The target is a thioredoxin from Bacilli, with the sequence: MVKEITDATFEQETSEGLVLTDFWATWCGPCRMVAPVLEEIQEERGEALKIVKMDVDENPETPGSFGVMSIPTLLIKKDGEVVETIIGYRPKEELDEVINKYV

The starting binder is a nanobody (VHH) of 120 residues: EVQLVESGGGLVQPGGSLTLSCAASGSISGIYAMAWYRQAPGKKRELVAEISIKGWIVYMDSVKGRFTISRDNAKNSVYLQMNSLRAEDTAVYYCAALEVLTPESNLLHWGQGTLVTVSS

In silico complex, binder last:
């Protein structure tokens, strides 16, 4: 299950390992389309990948600090460093290809 | 009641540009986001771009990098700058306003639509 995180917990949750952060909002249709894809990927990858999500309306500071202006945006960090920024909806196959670069 | 008035549609050649405008008036205090949708002949109406009152933006993947949505809060208006237009962009474009009624229900208010034709 993809864990919901906040501006207060972002650094703690994303500082180690391979972490994908989903920046989303409740009104965003494409964000809701990507959500089940991320749940499937989280289940398949187990401990190799940690997927978290952050509501940008409730938590504007973190996405702002990374220059995120559009959603959905998927931010991939490896050991605390941003290695990928994926803007917009992507099907599972495309996301898997990106993730496989860093597993 | 929310009223949405679109303008800026027309005929343009492939590779050309158009700017669509939409002005909102009436009871707009509950409007959370404004959007552009489009409907091509024989197809479902689909989201093109959306911008929230807080400035968060959504784009359909096929228009990302070519279209830009923006808003003018003072005029309660949203704009869609369409560049590098292609034949597949031909559609009736609708302005929409999203009113959040409850955490689980939304209401979309629609404009009358403006036709964009991309043809050589």
């Amino acid at each position: 299950m993809v864990k919901e995180i906040t501006d207060a917990t972002f650094e703690q949750e994303t500082s180690e390992g391979l972490v994908l952060t989903d920046f989303w909002a409740t009104w965003c249709g494409p964000c809701r389309m990507v959500a089940p894809v991320l749940e499937e990927i989280q289940e398949e990858r187990g401990e190799a990948l940690k997927i978290v999500k952050m509501d940008v309306d409730e938590n504007p500071e973190t996405p702002g600090s990374f220059g995120v202006m559009s959603i959905p945006t998927l931010l991939i960090k490896k050991d605390g460093e941003v290695v990928e920024t994926i803007i917009g909806y992507r099907p599972k196959e495309e996301l898997d290809e990106v993730i496989n670069k860093y597993v | 009641e929310v009223q949405l008035v679109e303008s800026g549609g027309g005929l343009v050649q492939p590779g050309g540009s158009l700017t669509l405008s939409c002005a909102a008036s009436g009871s707009i205090s509950g409007i959370y986001a404004m959007a552009w949708y489009r409907q091509a002949p024989g197809k479902k109406r689909e989201l093109v771009a959306e911008i929230s009152i807080k400035g968060w933006i959504v784009y359909m993947d096929s228009v990302k990098g070519r279209f830009t949505i923006s808003r003018d809060n003072a005029k309660n208006s949203v704009y869609l700058q369409m560049n590098s237009l292609r034949a597949e962009d031909t559609a009736v474009y609708y302005c929409a306003a999203l009113e959040v009624l409850t955490p689980e229900s939304n209401l979309l208010h629609w404009g009358q639509g403006t036709l964009v034709t991309v043809s050589s």

Residues are numbered sequentially along each chain, without an antibody numbering scheme. The site on thioredoxin comprises loop residues T26, W27, C28, V56, D57, V68, M69, S70, I71 and R90, helical residues G29, P30, R32, P60 and P63, and strand residue I87. All structures and effects on binding are computed predictions rather than measurements. Each step mutates the best design so far, the incumbent, and is compared with it. The starting nanobody cannot be placed on the target with confidence.

## Step 1: S52Y

S52Y, in CDR2, is predicted to destabilize the complex. Neither the serine nor the tyrosine version has a reliable pose, so contacts cannot explain the difference. The starting design remains the incumbent.

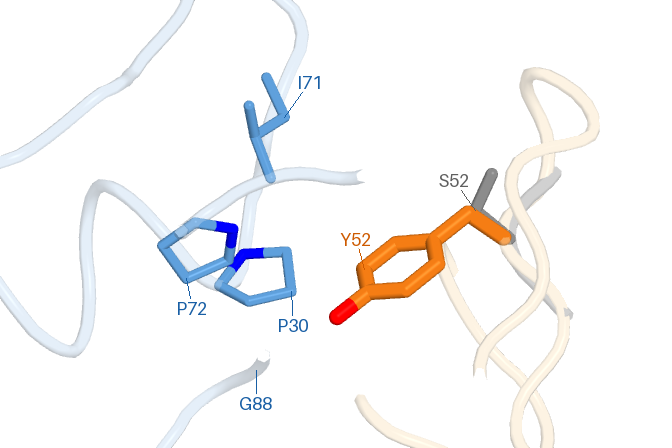
S52Y near target P30, I71, P72 and G88, with the old binder laid onto the new pose, the old side chain gray, the new one orange and target residues blue. Each close-up shows one of several predicted models, with close polar atoms joined by dashes; the discussion ignores those that don't recur across predictions.

## Step 2: L98I

L98I, in CDR3, improves predicted binding and is carried forward. The previously uncertain complex now has a defined pose, in which binder I98 rests against target W27. Since the two side chains are isomers, the gain plausibly comes from shape: isoleucine branches at the β-carbon and may steady the loop.

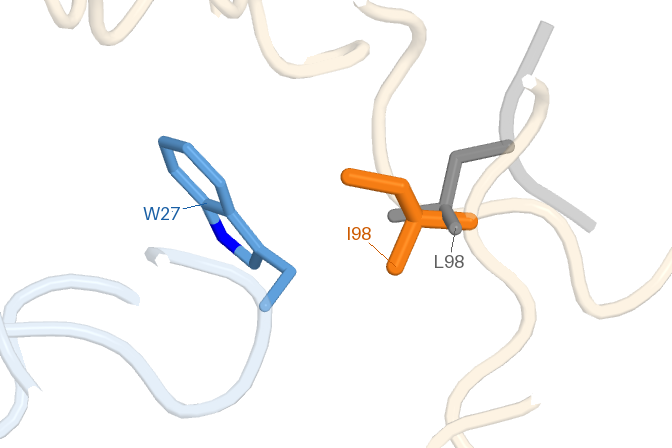
L98I beside target W27.

## Step 3: S52L

S52L is predicted to destabilize the complex greatly and is discarded. The incumbent's S52 lies against target W27, whereas the leucine variant has no dependable placement. There may be too little room here for a larger side chain.

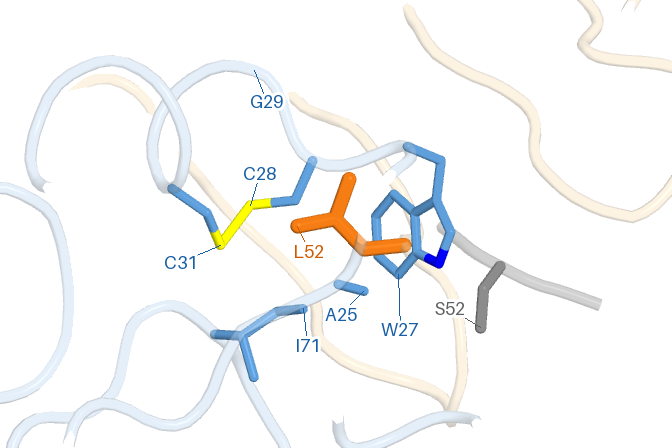
S52L laid onto the earlier pose, near target W27, C28 and I71.

## Step 4: V100S

With V100S, in CDR3, predicted binding is sharply reduced. Binder V100 contacts target T26 and W27, and with serine the pose becomes uncertain. A small polar group probably cannot replace this nonpolar packing, and valine stays.

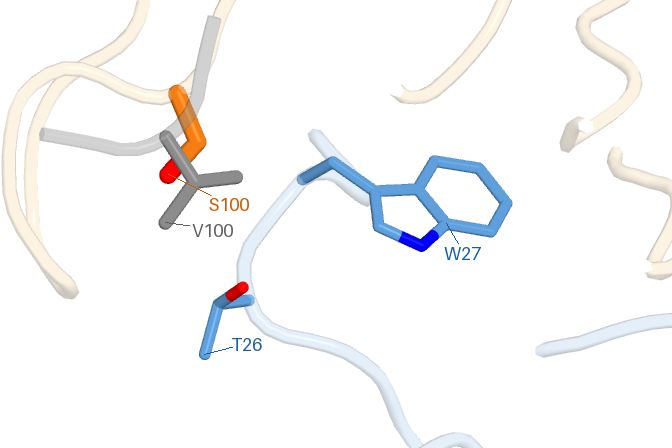
V100S with target T26 and W27.

## Step 5: I57L

I57L, in CDR2, is predicted to stabilize the complex greatly and joins L98I in the incumbent. The backbone of binder residue 57 keeps its hydrogen bond to the backbone of target I71 and now also pairs with that of M69. Elsewhere, binder W56 reaches target P60 and the backbone of binder E104 bonds to target R32, while binder E50 loses its hydrogen bond to the target G29 backbone.

The new bond at position 57 involves only main-chain atoms, so leucine presumably acts indirectly, letting CDR2 settle more closely along the target loop.

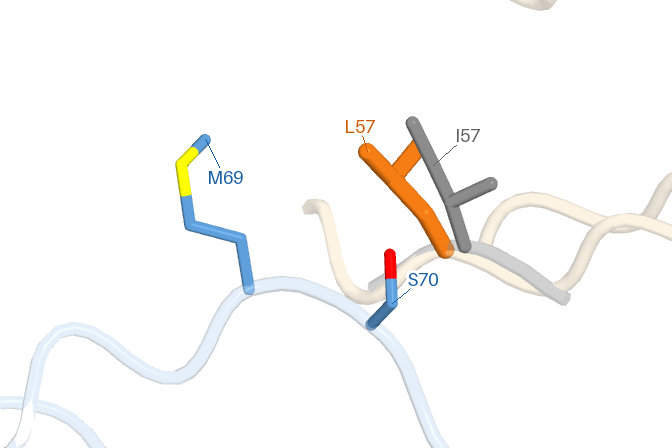
I57L alongside target M69 and S70.

## Step 6: W56Y

W56Y, in CDR2, reduces predicted binding and is not kept. The binder's tryptophan spans target W27, V56, P60, P63, V68 and M69. Tyrosine gives up P60, P63 and V68 while adding I71, and binder E50 regains its bond to target G29. These gains apparently do not make up for poorer coverage of a broad hydrophobic patch.

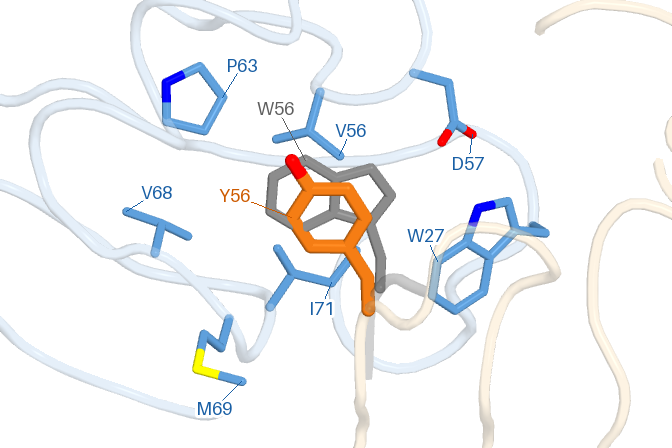
W56Y among target W27, V56, P63, V68, M69 and I71.

## Step 7: I98M

I98M is predicted to destabilize the complex strongly, so isoleucine stays. Methionine still touches target W27, but binder A33 loses that residue, and binder V100 loses both T26 and W27. New contacts, from binder L57 to target S70 and from binder K64 to the target I87 backbone, do not compensate. Together with step 2, this suggests that β-branched isoleucine helps hold its neighbours against the target.

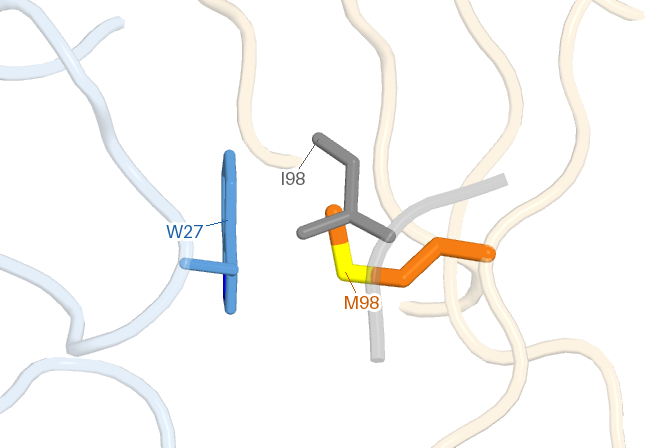
I98M next to target W27.

## Step 8: V58I

Predicted binding is much reduced by V58I, in CDR2, and the incumbent stands. Both side chains contact target W27, C28, P30 and I71, but binder W56 loses target P60. The extra carbon may displace the loop, although the contacts hardly explain so large an effect.

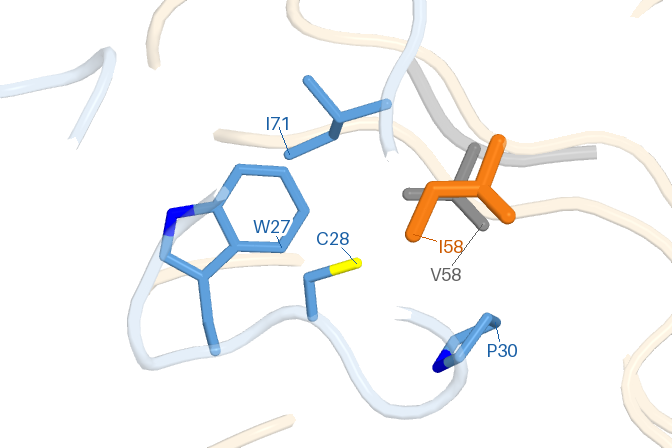
V58I among target W27, C28, P30 and I71.

## Step 9: W56D

W56D is predicted to destabilize the complex severely and is dropped. The tryptophan's broad packing gives way to an uncertain pose. Aspartate is short and charged, and burying it against a nonpolar patch would probably cost it favorable hydration for little return.

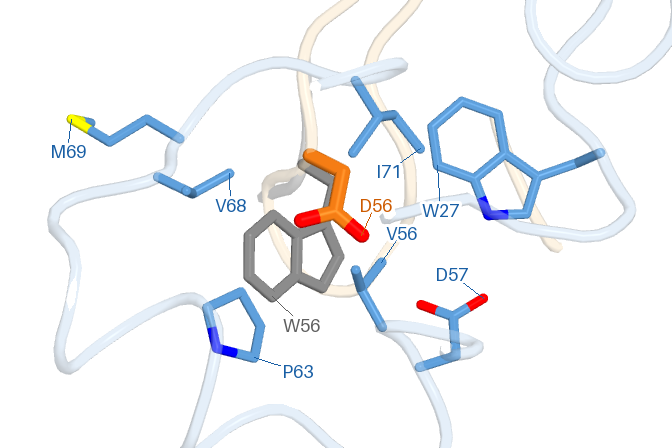
W56D laid onto the earlier pose, near target W27, V56, D57 and M69.

## Step 10: N106Y

N106Y, in CDR3, reduces predicted binding, and asparagine is retained. Binder N106 forms hydrogen bonds with the target T26 backbone and with R32. Tyrosine instead leans on target W27 and R32, and binder V100 loses target T26. Aromatic packing seems a poor exchange for these polar bonds.

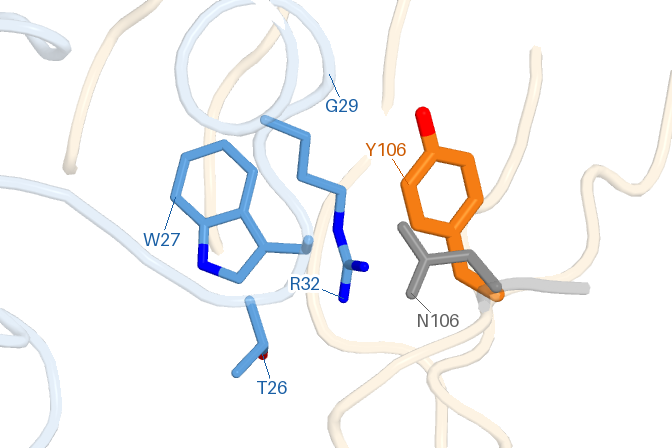
N106Y with target T26, W27, G29 and R32.

## Step 11: W56R

With W56R, predicted binding is greatly reduced, and the incumbent holds. Tryptophan covers the target's hydrophobic patch, but the arginine variant cannot be positioned reliably. Given the aspartate result, charge of either sign appears unsuited to this surface.

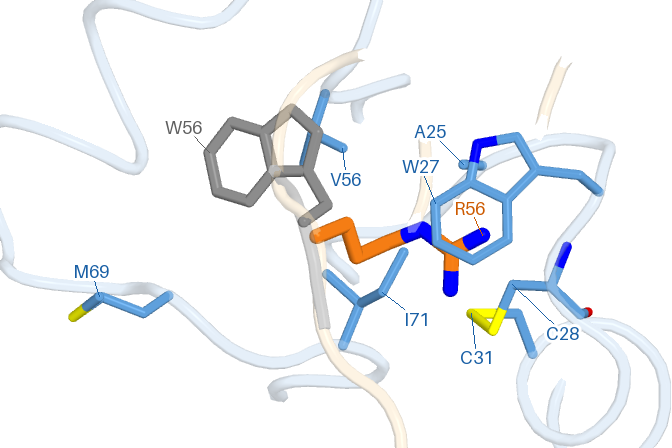
W56R laid onto the earlier pose, near target W27, V56, M69 and I71.

## Step 12: Y32K

Y32K, in CDR1, is predicted to stabilize the complex and is carried forward with I57L + L98I. Lysine packs against target W27, as tyrosine does, presumably through the hydrocarbon part of its side chain. No new bond appears, so the contacts leave the improvement unexplained.

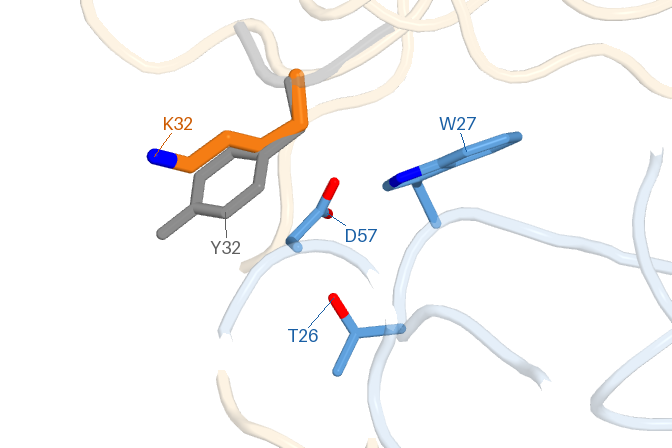
Y32K near target T26, W27 and D57.

## Step 13: S52R

S52R sharply reduces predicted binding and is rejected. Serine sits against target W27, while arginine leaves the pose in doubt. As with leucine, crowding is a plausible cause, here perhaps compounded by charge.

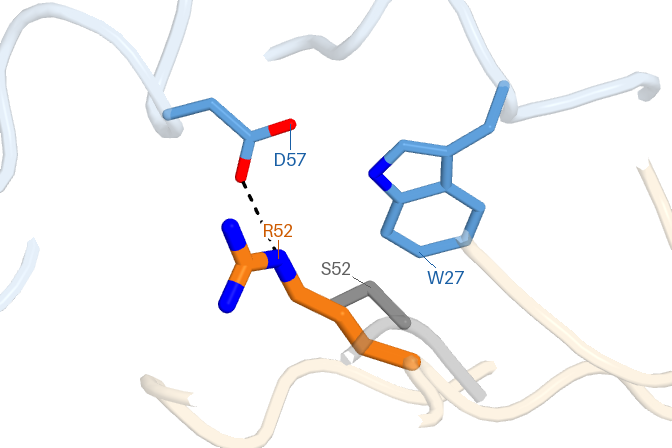
S52R with target W27 and D57.

## Step 14: S52V

S52V is predicted to destabilize the complex greatly, and serine remains. Even this modest enlargement beside target W27 leaves no trustworthy pose. Tyrosine, leucine, arginine and valine differ in chemistry but are all larger than serine, which points to a size limit, though a role for serine's hydroxyl is not excluded.

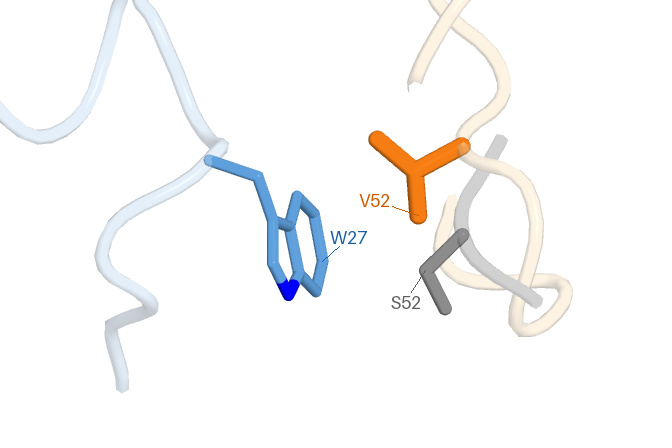
S52V with target W27.

## Step 15: W56V

Predicted binding is reduced by W56V, which is set aside. The binder's valine keeps target W27 and V56 and adds I71, but loses P60, P63, V68 and M69. Binder K64 also moves away from the like charge of target R90, a relief that seems too small to offset the lost packing.

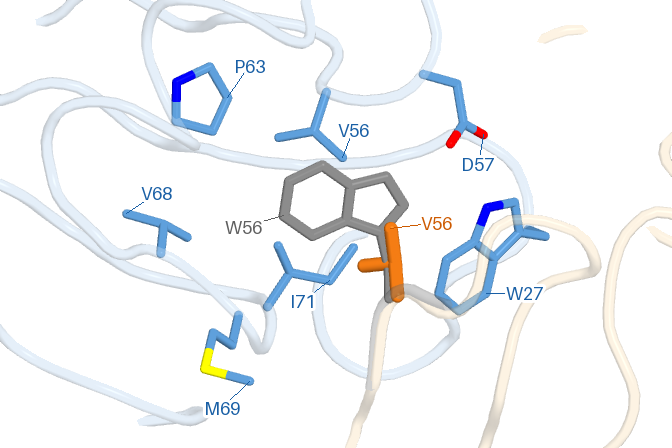
Binder W56V among target W27, V56, P63, V68, M69 and I71.

## Step 16: V58G

V58G is predicted to destabilize the complex strongly and is not adopted. Valine nestles among target W27, C28, P30 and I71, whereas glycine only grazes S70 and I71. Removing the side chain probably leaves a gap and loosens the backbone. Since isoleucine also fares badly, the position appears to need a close fit.

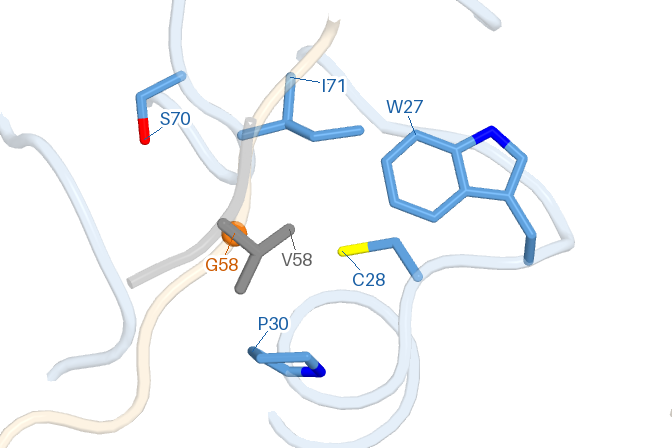
V58G with target W27, C28, P30, S70 and I71.

## Step 17: W56F

W56F reduces predicted binding, so tryptophan is kept. Phenylalanine retains target W27, V56 and M69 but, like tyrosine, misses P60, P63 and V68. Aromatic character alone seems insufficient without the reach of tryptophan's fused rings.

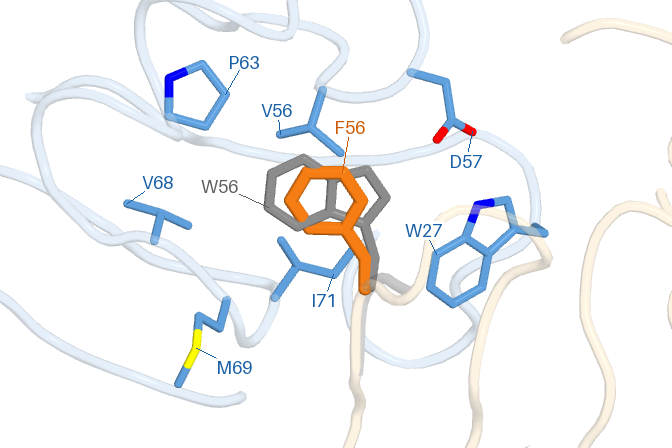
W56F among target W27, V56, P63, V68 and M69.

## The best design and the target's preferences

The best design in the series carries Y32K + I57L + L98I: EVQLVESGGGLVQPGGSLTLSCAASGSISGIKAMAWYRQAPGKKRELVAEISIKGWLVYMDSVKGRFTISRDNAKNSVYLQMNSLRAEDTAVYYCAAIEVLTPESNLLHWGQGTLVTVSS

Its predicted binding is greatly improved over the start, and its interface is modelled with confidence.

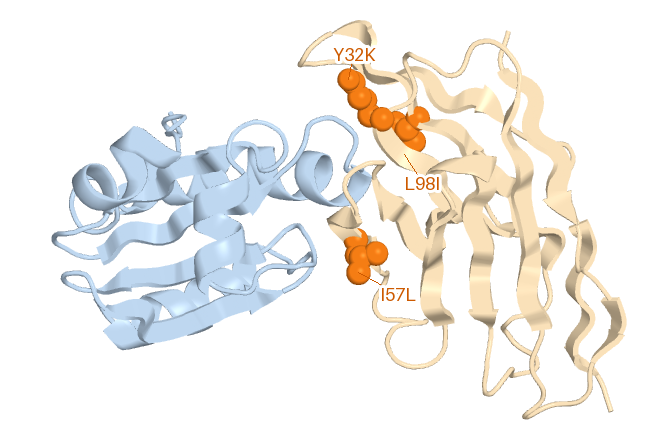
The whole final complex, with the target pale blue, the binder pale orange and the side chains that differ from the start as orange spheres.

The predictions favor a binder that surrounds target W27, here with K32, A33, E50, S52, W56, V58, I98 and V100. In CDR2, they favor a small serine at 52, tryptophan at 56 to span the hydrophobic patch, and a closely fitting valine at 58. Leucine is preferred at 57, where the backbone pairs with target M69 and I71. In CDR3, the preference is for β-branched, nonpolar side chains, isoleucine at 98 and valine at 100. In CDR1, lysine outranks tyrosine at 32 for reasons that remain unclear.

Polar contacts complete the modelled interface. Binder N106 bonds to target T26 and R32, and the backbones of binder P103 and E104 also engage R32. Binder E50 and K54 bond to the backbones of target G29 and D57, respectively, although the E50 bond comes and goes across the series. From the framework, D61 forms a salt bridge with target R90, and L47 adds packing against target P30. Of these supporting positions, only 106 is tested by mutation.

The predictions argue against enlarging binder residue 52, placing a smaller or especially a charged side chain at 56, and changing the size of 58 in either direction. They also disfavor leucine or methionine at 98, a small polar residue at 100, and trading the hydrogen bonds of 106 for aromatic bulk.